Designing a minibinder for an archaeal PUA-like domain

The target is an archaeal protein, or possibly one domain of it, annotated as containing the RNA-binding PUA-like domain of rRNA small subunit methyltransferase F.

Target sequence: MKIEILNKAKKKKIIQNLEEFGIKKIPELLVRTGRERIRAYSGSLSTEEIYDLWRILPIEGVGLYVAKDAINKKIGKQETRISLDGLHTWKDQITQKIITLTEEQEEEWFKGKNIELTDEQQKENFEGFVIIKSSDKKDFIGTGKIGDIGKTIYAFLPKERRRKSQTI

Starting binder, 74 residues: QFFFDDFIFLIVNEESLEKMQKRLEKQSGSLTESFYERLIEFLDAQIKRANPADKEILLRMKKFVEEKMERASQ

Co-folded model of the target and the binder:
Amino acid sequence: MKIEILNKAKKKKIIQNLEEFGIKKIPELLVRTGRERIRAYSGSLSTEEIYDLWRILPIEGVGLYVAKDAINKKIGKQETRISLDGLHTWKDQITQKIITLTEEQEEEWFKGKNIELTDEQQKENFEGFVIIKSSDKKDFIGTGKIGDIGKTIYAFLPKERRRKSQTI
Amino acid sequence: QFFFDDFIFLIVNEESLEKMQKRLEKQSGSLTESFYERLIEFLDAQIKRANPADKEILLRMKKFVEEKMERASQ
């Protein structure tokens, strides 16, 4: 598997795509592994050292997965989705496109279900990816995508973070 | 951020050991002693936190690197 440590220009493009969420600075090295996944590396190794290790060692990944960078084929634009680890990494900068869930919506979110937006939430007229905040307003708990003409959040909560929904 | 061992994730199994050995063999003439020492330091850090099965494979990776470093210094 190839890894690519993003140069200044490519890193700037990712930052530009994340500006809609309020993120303006990314001090970490950004590392692409494959087509869409962006990892952030803040460890002690230089770019050269990472490439040197990669040529010898069977490396699966460098850094933590923070974003998915993919083309939205319907509109032909690059869309960048922040992962849960990315939300935690950049939480102090995230100030825009945030939807705070009600307690009922949060319960459905952790079951992995899509969320129906209230009329008040719809007034924001958000498009694309949105940041999901817990009902108690303490935590970012994931990323969703607006669909159904602004009426629905499609969930991207990883399976390992979902609660079993059984009889409760 | 360094409290998590630099967040470099290795594939640790017999197949990946074999791949590492082949890659190192192919490049052994172009690697410096300081690079071998750094590679050993990195593997030591991985071994320190590994489960028993992974530790066994990582120790074999380290042994192979040490052997190549010794040959390169001759």
């Amino acid at each position: 598997m190839k890894i690519e440590i993003l140069n200044k220009a490519k890193k700037k493009k990712i930052i530009q795509n994340l500006e809609e969420f309020g993120i303006k600075k990314i001090p970490e090295l950004l590392v692409r592994t494959g087509r869409e996944r962006i990892r952030a590396y803040s460890g002690s190794l230089s770019t050269e050292e990472i490439y040197d290790l990669w040529r010898i060692l069977p490396i699966e990944g460098v850094g933590l997965y923070v974003a998915k960078d993919a083309i939205n084929k319907k509109i032909g634009k690059q869309e960048t989705r922040i992962s849960l680890d990315g939300l935690h990494t950049w939480k102090d900068q995230i100030t825009q496109k945030i939807i705070t869930l009600t307690e009922e919506q949060e319960e459905e979110w952790f079951k992995g279900k899509n969320i129906e937006l209230t009329d008040e939430q719809q007034k924001e007229n958000f498009e694309g990816f949105v940041i999901i905040k817990s009902s108690d307003k303490k935590d970012f708990i994931g990323t969703g995508k607006i669909g159904d003409i602004g009426k629905t959040i499609y969930a991207f909560l990883p399976k390992e973070r979902r609660r079993k929904s059984q009889t409760i | 951020q360094f409290f998590f061992d630099d967040f470099i994730f290795l594939i640790v199994n017999e197949e990946s050991l074999e791949k590492m050995q082949k890659r190192l063999e192919k490049q052994s003439g172009s690697l410096t002693e300081s690079f071998y020492e750094r590679l050993i330091e990195f593997l030591d850090a991985q071994i320190k936190r590994a489960n028993p099965a992974d530790k066994e494979i990582l120790l074999r990776m380290k042994k192979f690197v040490e052997e190549k470093m010794e040959r390169a210094s001759q």

The site includes the target's helical stretch around D52 to I56, a loop from L57 to I59, strand residues E60 to V62, and a neighboring patch around Y41 to L45. All structures here are computer models, and every outcome is predicted from them, not measured. Each design makes a few swaps in the incumbent, the best binder so far. Swaps always refer to binder residues.

1. I11K and F35Y. Binder I11 pairs its backbone with target P58 and lies against E60, while binder F35 rests on target D52 and I56. Do these swaps do anything to binding at all? Prediction: yes, they strengthen it, and both carry forward. Y35 adds a hydrogen bond to the backbone of target D52, and K11 keeps the old contacts. The tyrosine hydroxyl may help, as may a positive charge near acidic E60, but neither is tested alone.

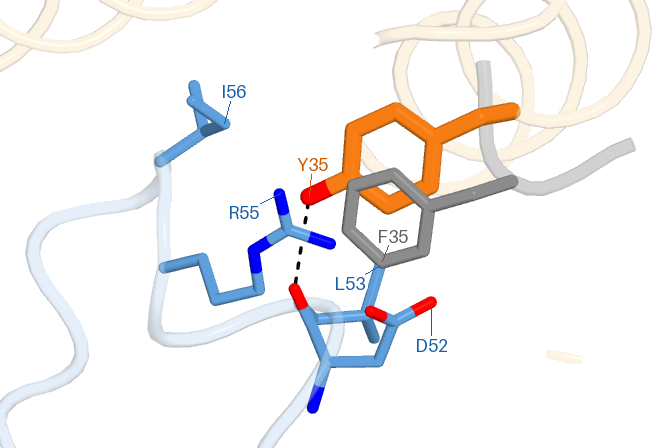
F35Y beside target D52 and I56, with the old side chain gray, the new one orange and target residues blue. Only one of the repeated predictions is pictured each time, with dashes for its possible hydrogen bonds; only those that persist from model to model count as bonds in the text.

2. D5G, D6Q and F9Y. The aspartates only graze the target, around Y41, G43 and L45. Binder F9 pairs its backbone with target E60 and G61 and touches L64. Does this design show enhanced affinity over the incumbent? Prediction: yes, enhanced, so all three swaps stay. Y9 retains the pairing, G5 and Q6 touch little, and binder F4 and F7 now reach target L45 and S42, respectively. Shedding negative charge or freeing the loop could explain the gain.

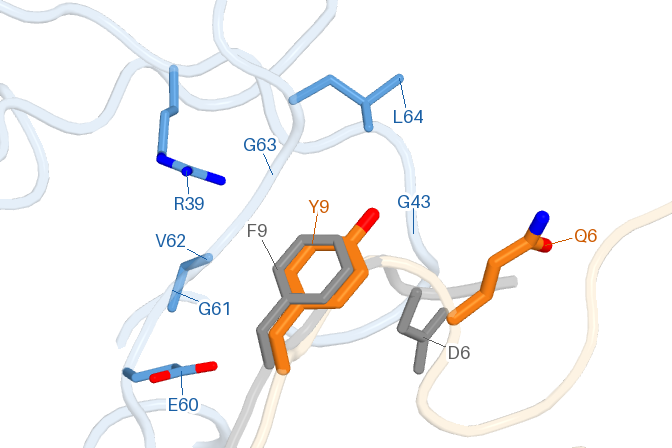
F9Y and D6Q with target G43, E60, G61 and L64.

3. Q6E, F7D and R23F. Binder Q6 brushes target Y41 and G43. Binder F7 covers target Y41, S42 and L64 and bonds to the G63 backbone. Binder R23 leans on target I56 and hydrogen-bonds to the L57 backbone. Does this design bind less or more avidly than the incumbent? Prediction: far less avidly. E6 makes no lasting contact, D7 loses target S42 and L64, and F23 cannot supply the hydrogen bond. That loss and the charge placed on a partly greasy patch are both plausible costs.

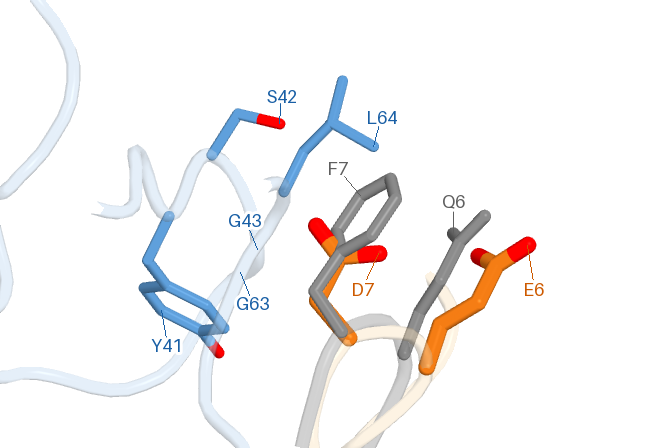
F7D and Q6E near target Y41, S42, G63 and L64.

4. F2V and Y35H. Binder F2 skims target S42, and binder Y35 bonds to target D52 and rests on I56. Are these swaps likely to make the binder stickier? Prediction: no, likely unchanged, and the incumbent stays. V2 meets target G43, while H35 keeps only the packing against D52. The tyrosine's hydrogen bond therefore seems dispensable, unless V2 offsets its loss.

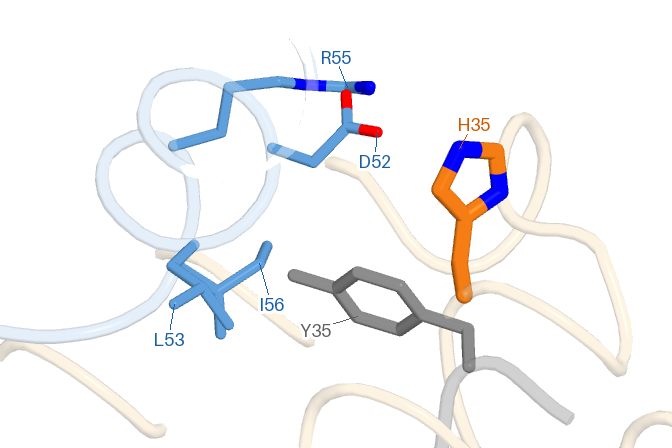
Y35H beside target D52 and I56.

5. S16Q, S30T and L31F. Binder S16 sits against target P58, binder S30 grazes target R55, and binder L31 touches target I56. Is binding preserved, improved or reduced? Prediction: preserved, so the swaps are not kept. Q16 and T30 repeat the old contacts, and F31 spreads onto target R55. Binder G5 and Q6 gain hydrogen bonds to target S42 as binder F4 and F7 lose packing, perhaps an even trade.

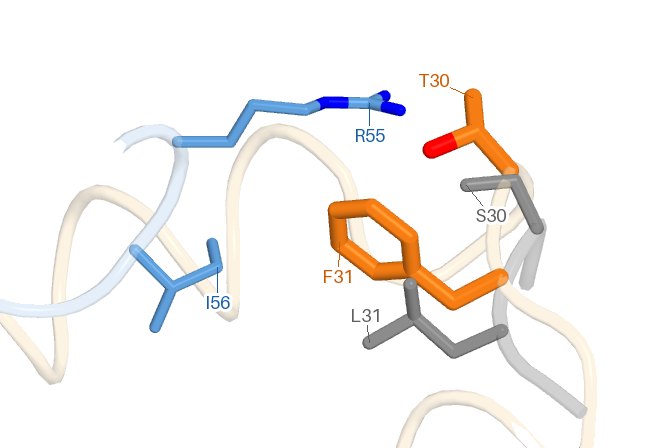
L31F and S30T beside target R55 and I56.

6. S16Q, L39I and L43I. Binder S16 touches target P58, binder L39 presses on target I56 and L57, and binder L43 just reaches L57. Do these swaps do anything to binding? Prediction: yes, they weaken it. Q16 still meets P58, I39 trades target I56 for L53, and I43 loses touch. Since S16Q appears harmless in design 5, suspicion falls on the isoleucines, whose branching near the backbone suits a helix less well.

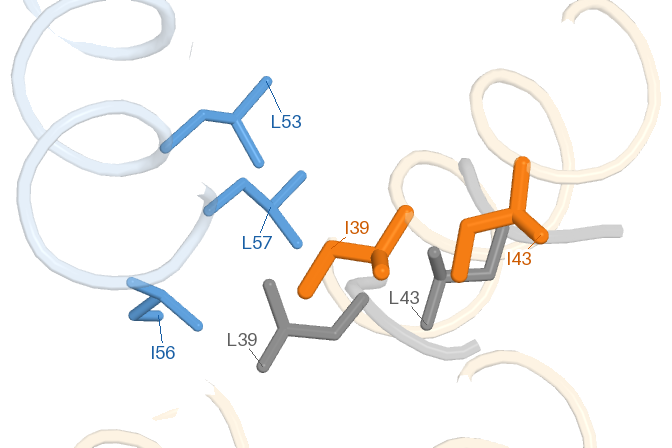
L39I and L43I facing target L53, I56 and L57.

7. L10V and F42S. Binder L10 nestles against target P58 and I59, and binder F42 covers target L53 and L57. Is affinity enhanced over the incumbent? Prediction: no, greatly diminished. V10 touches target L57 instead, and the new serine makes no stable contact. Shrinking both side chains probably leaves this hydrophobic surface poorly covered.

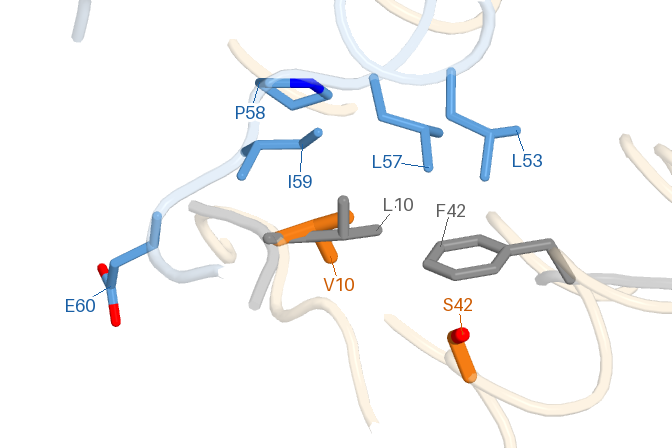
L10V and F42S with target L53, L57, P58 and I59.

8. F2L and L10R. Binder F2 lies at the fringe by target S42, and binder L10 sits on target P58 and I59. Does this design bind less or more avidly? Prediction: far less avidly. The model finds no reliable placement for the binder, so new contacts cannot be read. A charged arginine in a nonpolar spot is the likelier culprit.

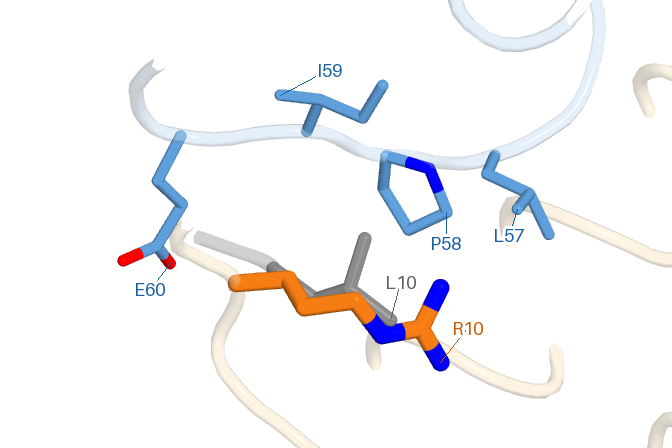
L10R with target L57 through E60.

9. K11A and Q27R. Binder K11 bonds to the target P58 backbone and lies against E60. Binder Q27 hydrogen-bonds to target R55 and touches I56. Is the binder likely to become stickier? Prediction: no, likely unchanged, and the incumbent stands. A11 keeps the lysine's contacts, suggesting that the charge is optional. R27 gives up the hydrogen bonds and lies against positively charged target R55, where extra packing may offset the repulsion.

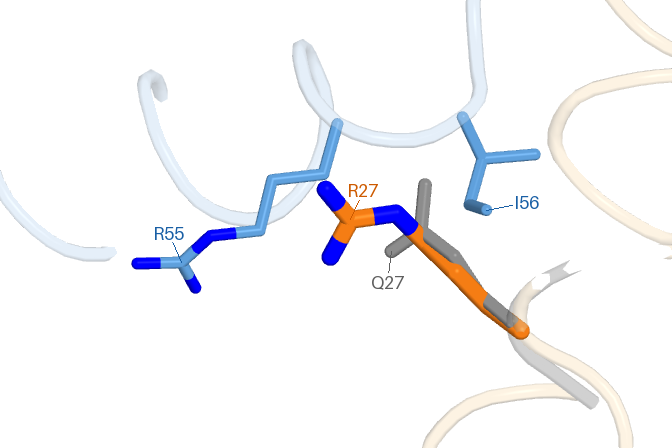
Q27R beside target R55 and I56.

10. K11S, R23K and L43F. Binder K11 meets target P58 and E60, binder R23 engages target I56 and L57, and binder L43 brushes L57. Is binding preserved, improved or reduced? Prediction: sharply reduced. The binder shifts, S11 hydrogen-bonds to target E60, F43 presses on L57, and K23 loses contact. As in design 3, replacing R23 accompanies a large drop, hinting that arginine matters, though the bulky F43 could also be responsible.

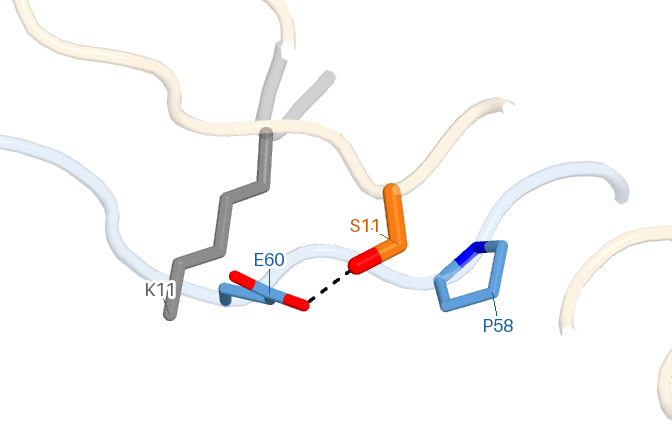
K11S near target P58 and E60, with the old binder overlaid on the new pose.

11. F7N, L10F and K11R. Binder F7 lies on target Y41, S42 and L64, binder L10 on target P58 and I59, and binder K11 on target P58 and E60. Do these swaps affect binding at all? Prediction: yes, they weaken it greatly. N7 loses Y41 and S42, and F10 makes only glancing contacts. R11 forms a salt bridge with E60 but loses its backbone bond, and binder S16, M20 and M61 leave target P58. The larger ring at position 10 may pry the surfaces apart.

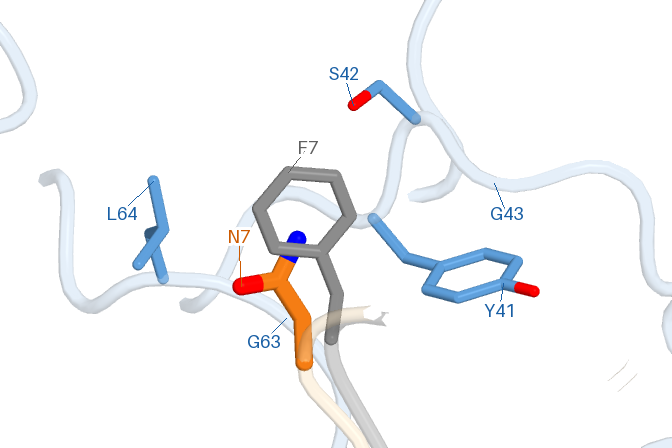
F7N near target Y41, S42, G63 and L64.

12. K11R and R38E. Binder K11 adjoins target P58 and E60, and binder R38 grazes target E49. Does this design show enhanced affinity? Prediction: no, diminished. R11 keeps the backbone bond and forms a salt bridge with E60, while E38 has no lasting contact. Reversing the charge near acidic E49 may cost more than the bridge offers.

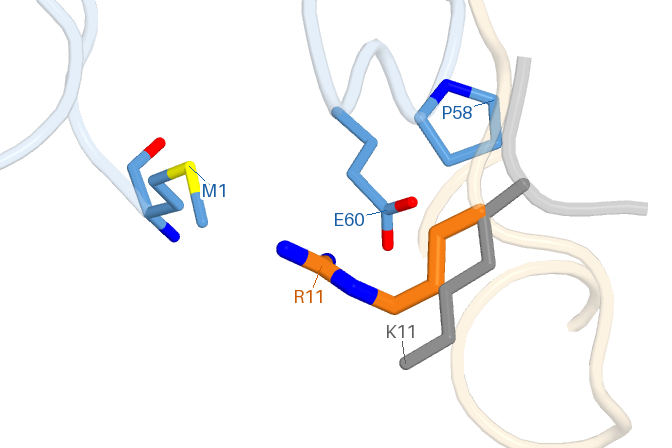
K11R beside target P58 and E60.

13. F2L and Y9L. Binder F2 skims target S42, and binder Y9 pairs with target E60 and G61, lying over the glycine. Does this design bind less or more avidly? Prediction: less avidly. L2 loses contact, while L9 keeps the tyrosine's contacts. These explain little, though a flat ring may cover a glycine better than leucine does.

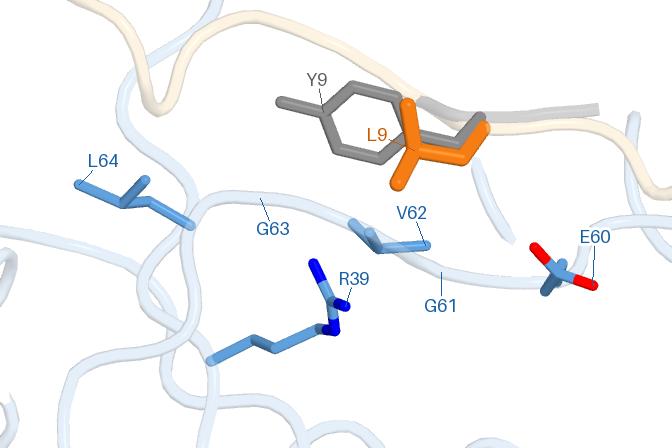
Y9L over target E60, G61 and V62.

14. F4P and S16N. Binder F4 rests on target L45, and binder S16 on target P58. Are these swaps likely to make the binder stickier? Prediction: yes, likely stickier, and this becomes the incumbent. P4 grazes target G63 and L64, N16 stays on P58, and binder G5 hydrogen-bonds to target S42 as binder F7 sheds packing. Similar bonds appear in designs 5 to 7 without a gain, so they cannot be the whole explanation. Proline may stiffen the loop in a useful shape.

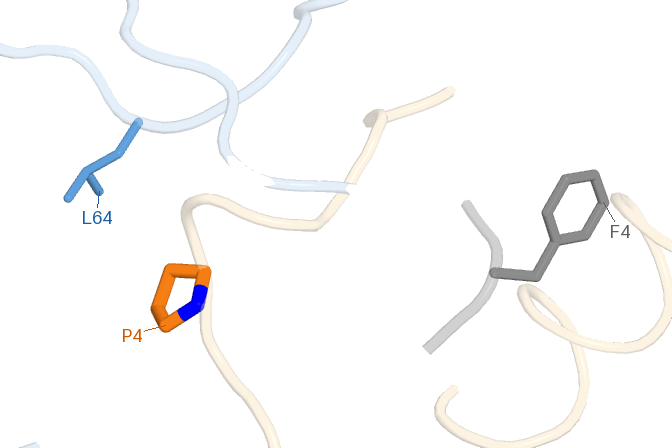
F4P near target L64, with the old binder overlaid on the new pose.

15. Y9R and K11P. Binder Y9 pairs with target E60 and G61, while binder K11 bonds to the target P58 backbone and touches P58 through E60. Is binding preserved, improved or reduced? Prediction: sharply reduced. R9 keeps its pairing and adds a salt bridge to E60, but P11 loses the backbone bond, and binder M20 and M61 leave P58. Proline has no amide hydrogen to donate, which probably breaks the end of the strand pairing, and losing the ring at position 9 may add to the cost.

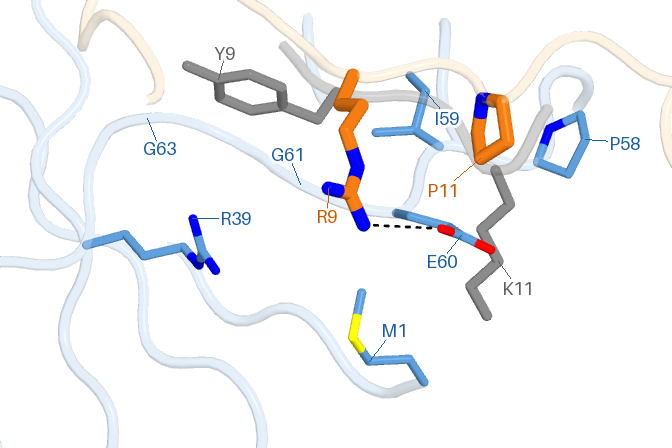
Y9R and K11P along target P58 through G61.

The best binder is design 14, which carries F4P, D5G, D6Q, F9Y, I11K, S16N and F35Y. It is predicted to bind far better than the starting binder, and its interface is modeled with confidence.

Final sequence: QFFPGQFIYLKVNEENLEKMQKRLEKQSGSLTESYYERLIEFLDAQIKRANPADKEILLRMKKFVEEKMERASQ

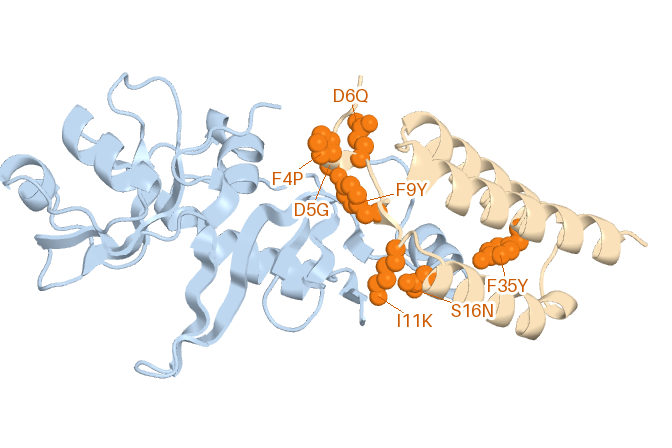
The final complex, with the target pale blue, the binder pale orange and side chains that differ from the start as orange spheres.

The predictions favor a binder that lays its backbone along the target, with positions 7, 9 and 11 hydrogen-bonding to target G63, G61, E60 and P58. Binder position 9 seems to prefer an aromatic ring, and position 11 tolerates lysine or alanine. The preferred loop has P4, G5 and Q6, with G5 bonding to target S42.

They also favor close nonpolar cover of target L53 and I56 to I59, supplied by binder I8, L10, M20, L24, L39, F42 and M61. Leucine looks best at position 10, since designs with valine, phenylalanine or arginine there all fare far worse. Binder F7 and R23 appear worth keeping too, while position 35 and the region around 27 to 31 look more forgiving. These preferences are inferred from combined swaps, but they argue against proline at 11, a small polar residue at 7 or 42, an acid at 38, and chasing a salt bridge to target E60 at the expense of backbone pairing and packing.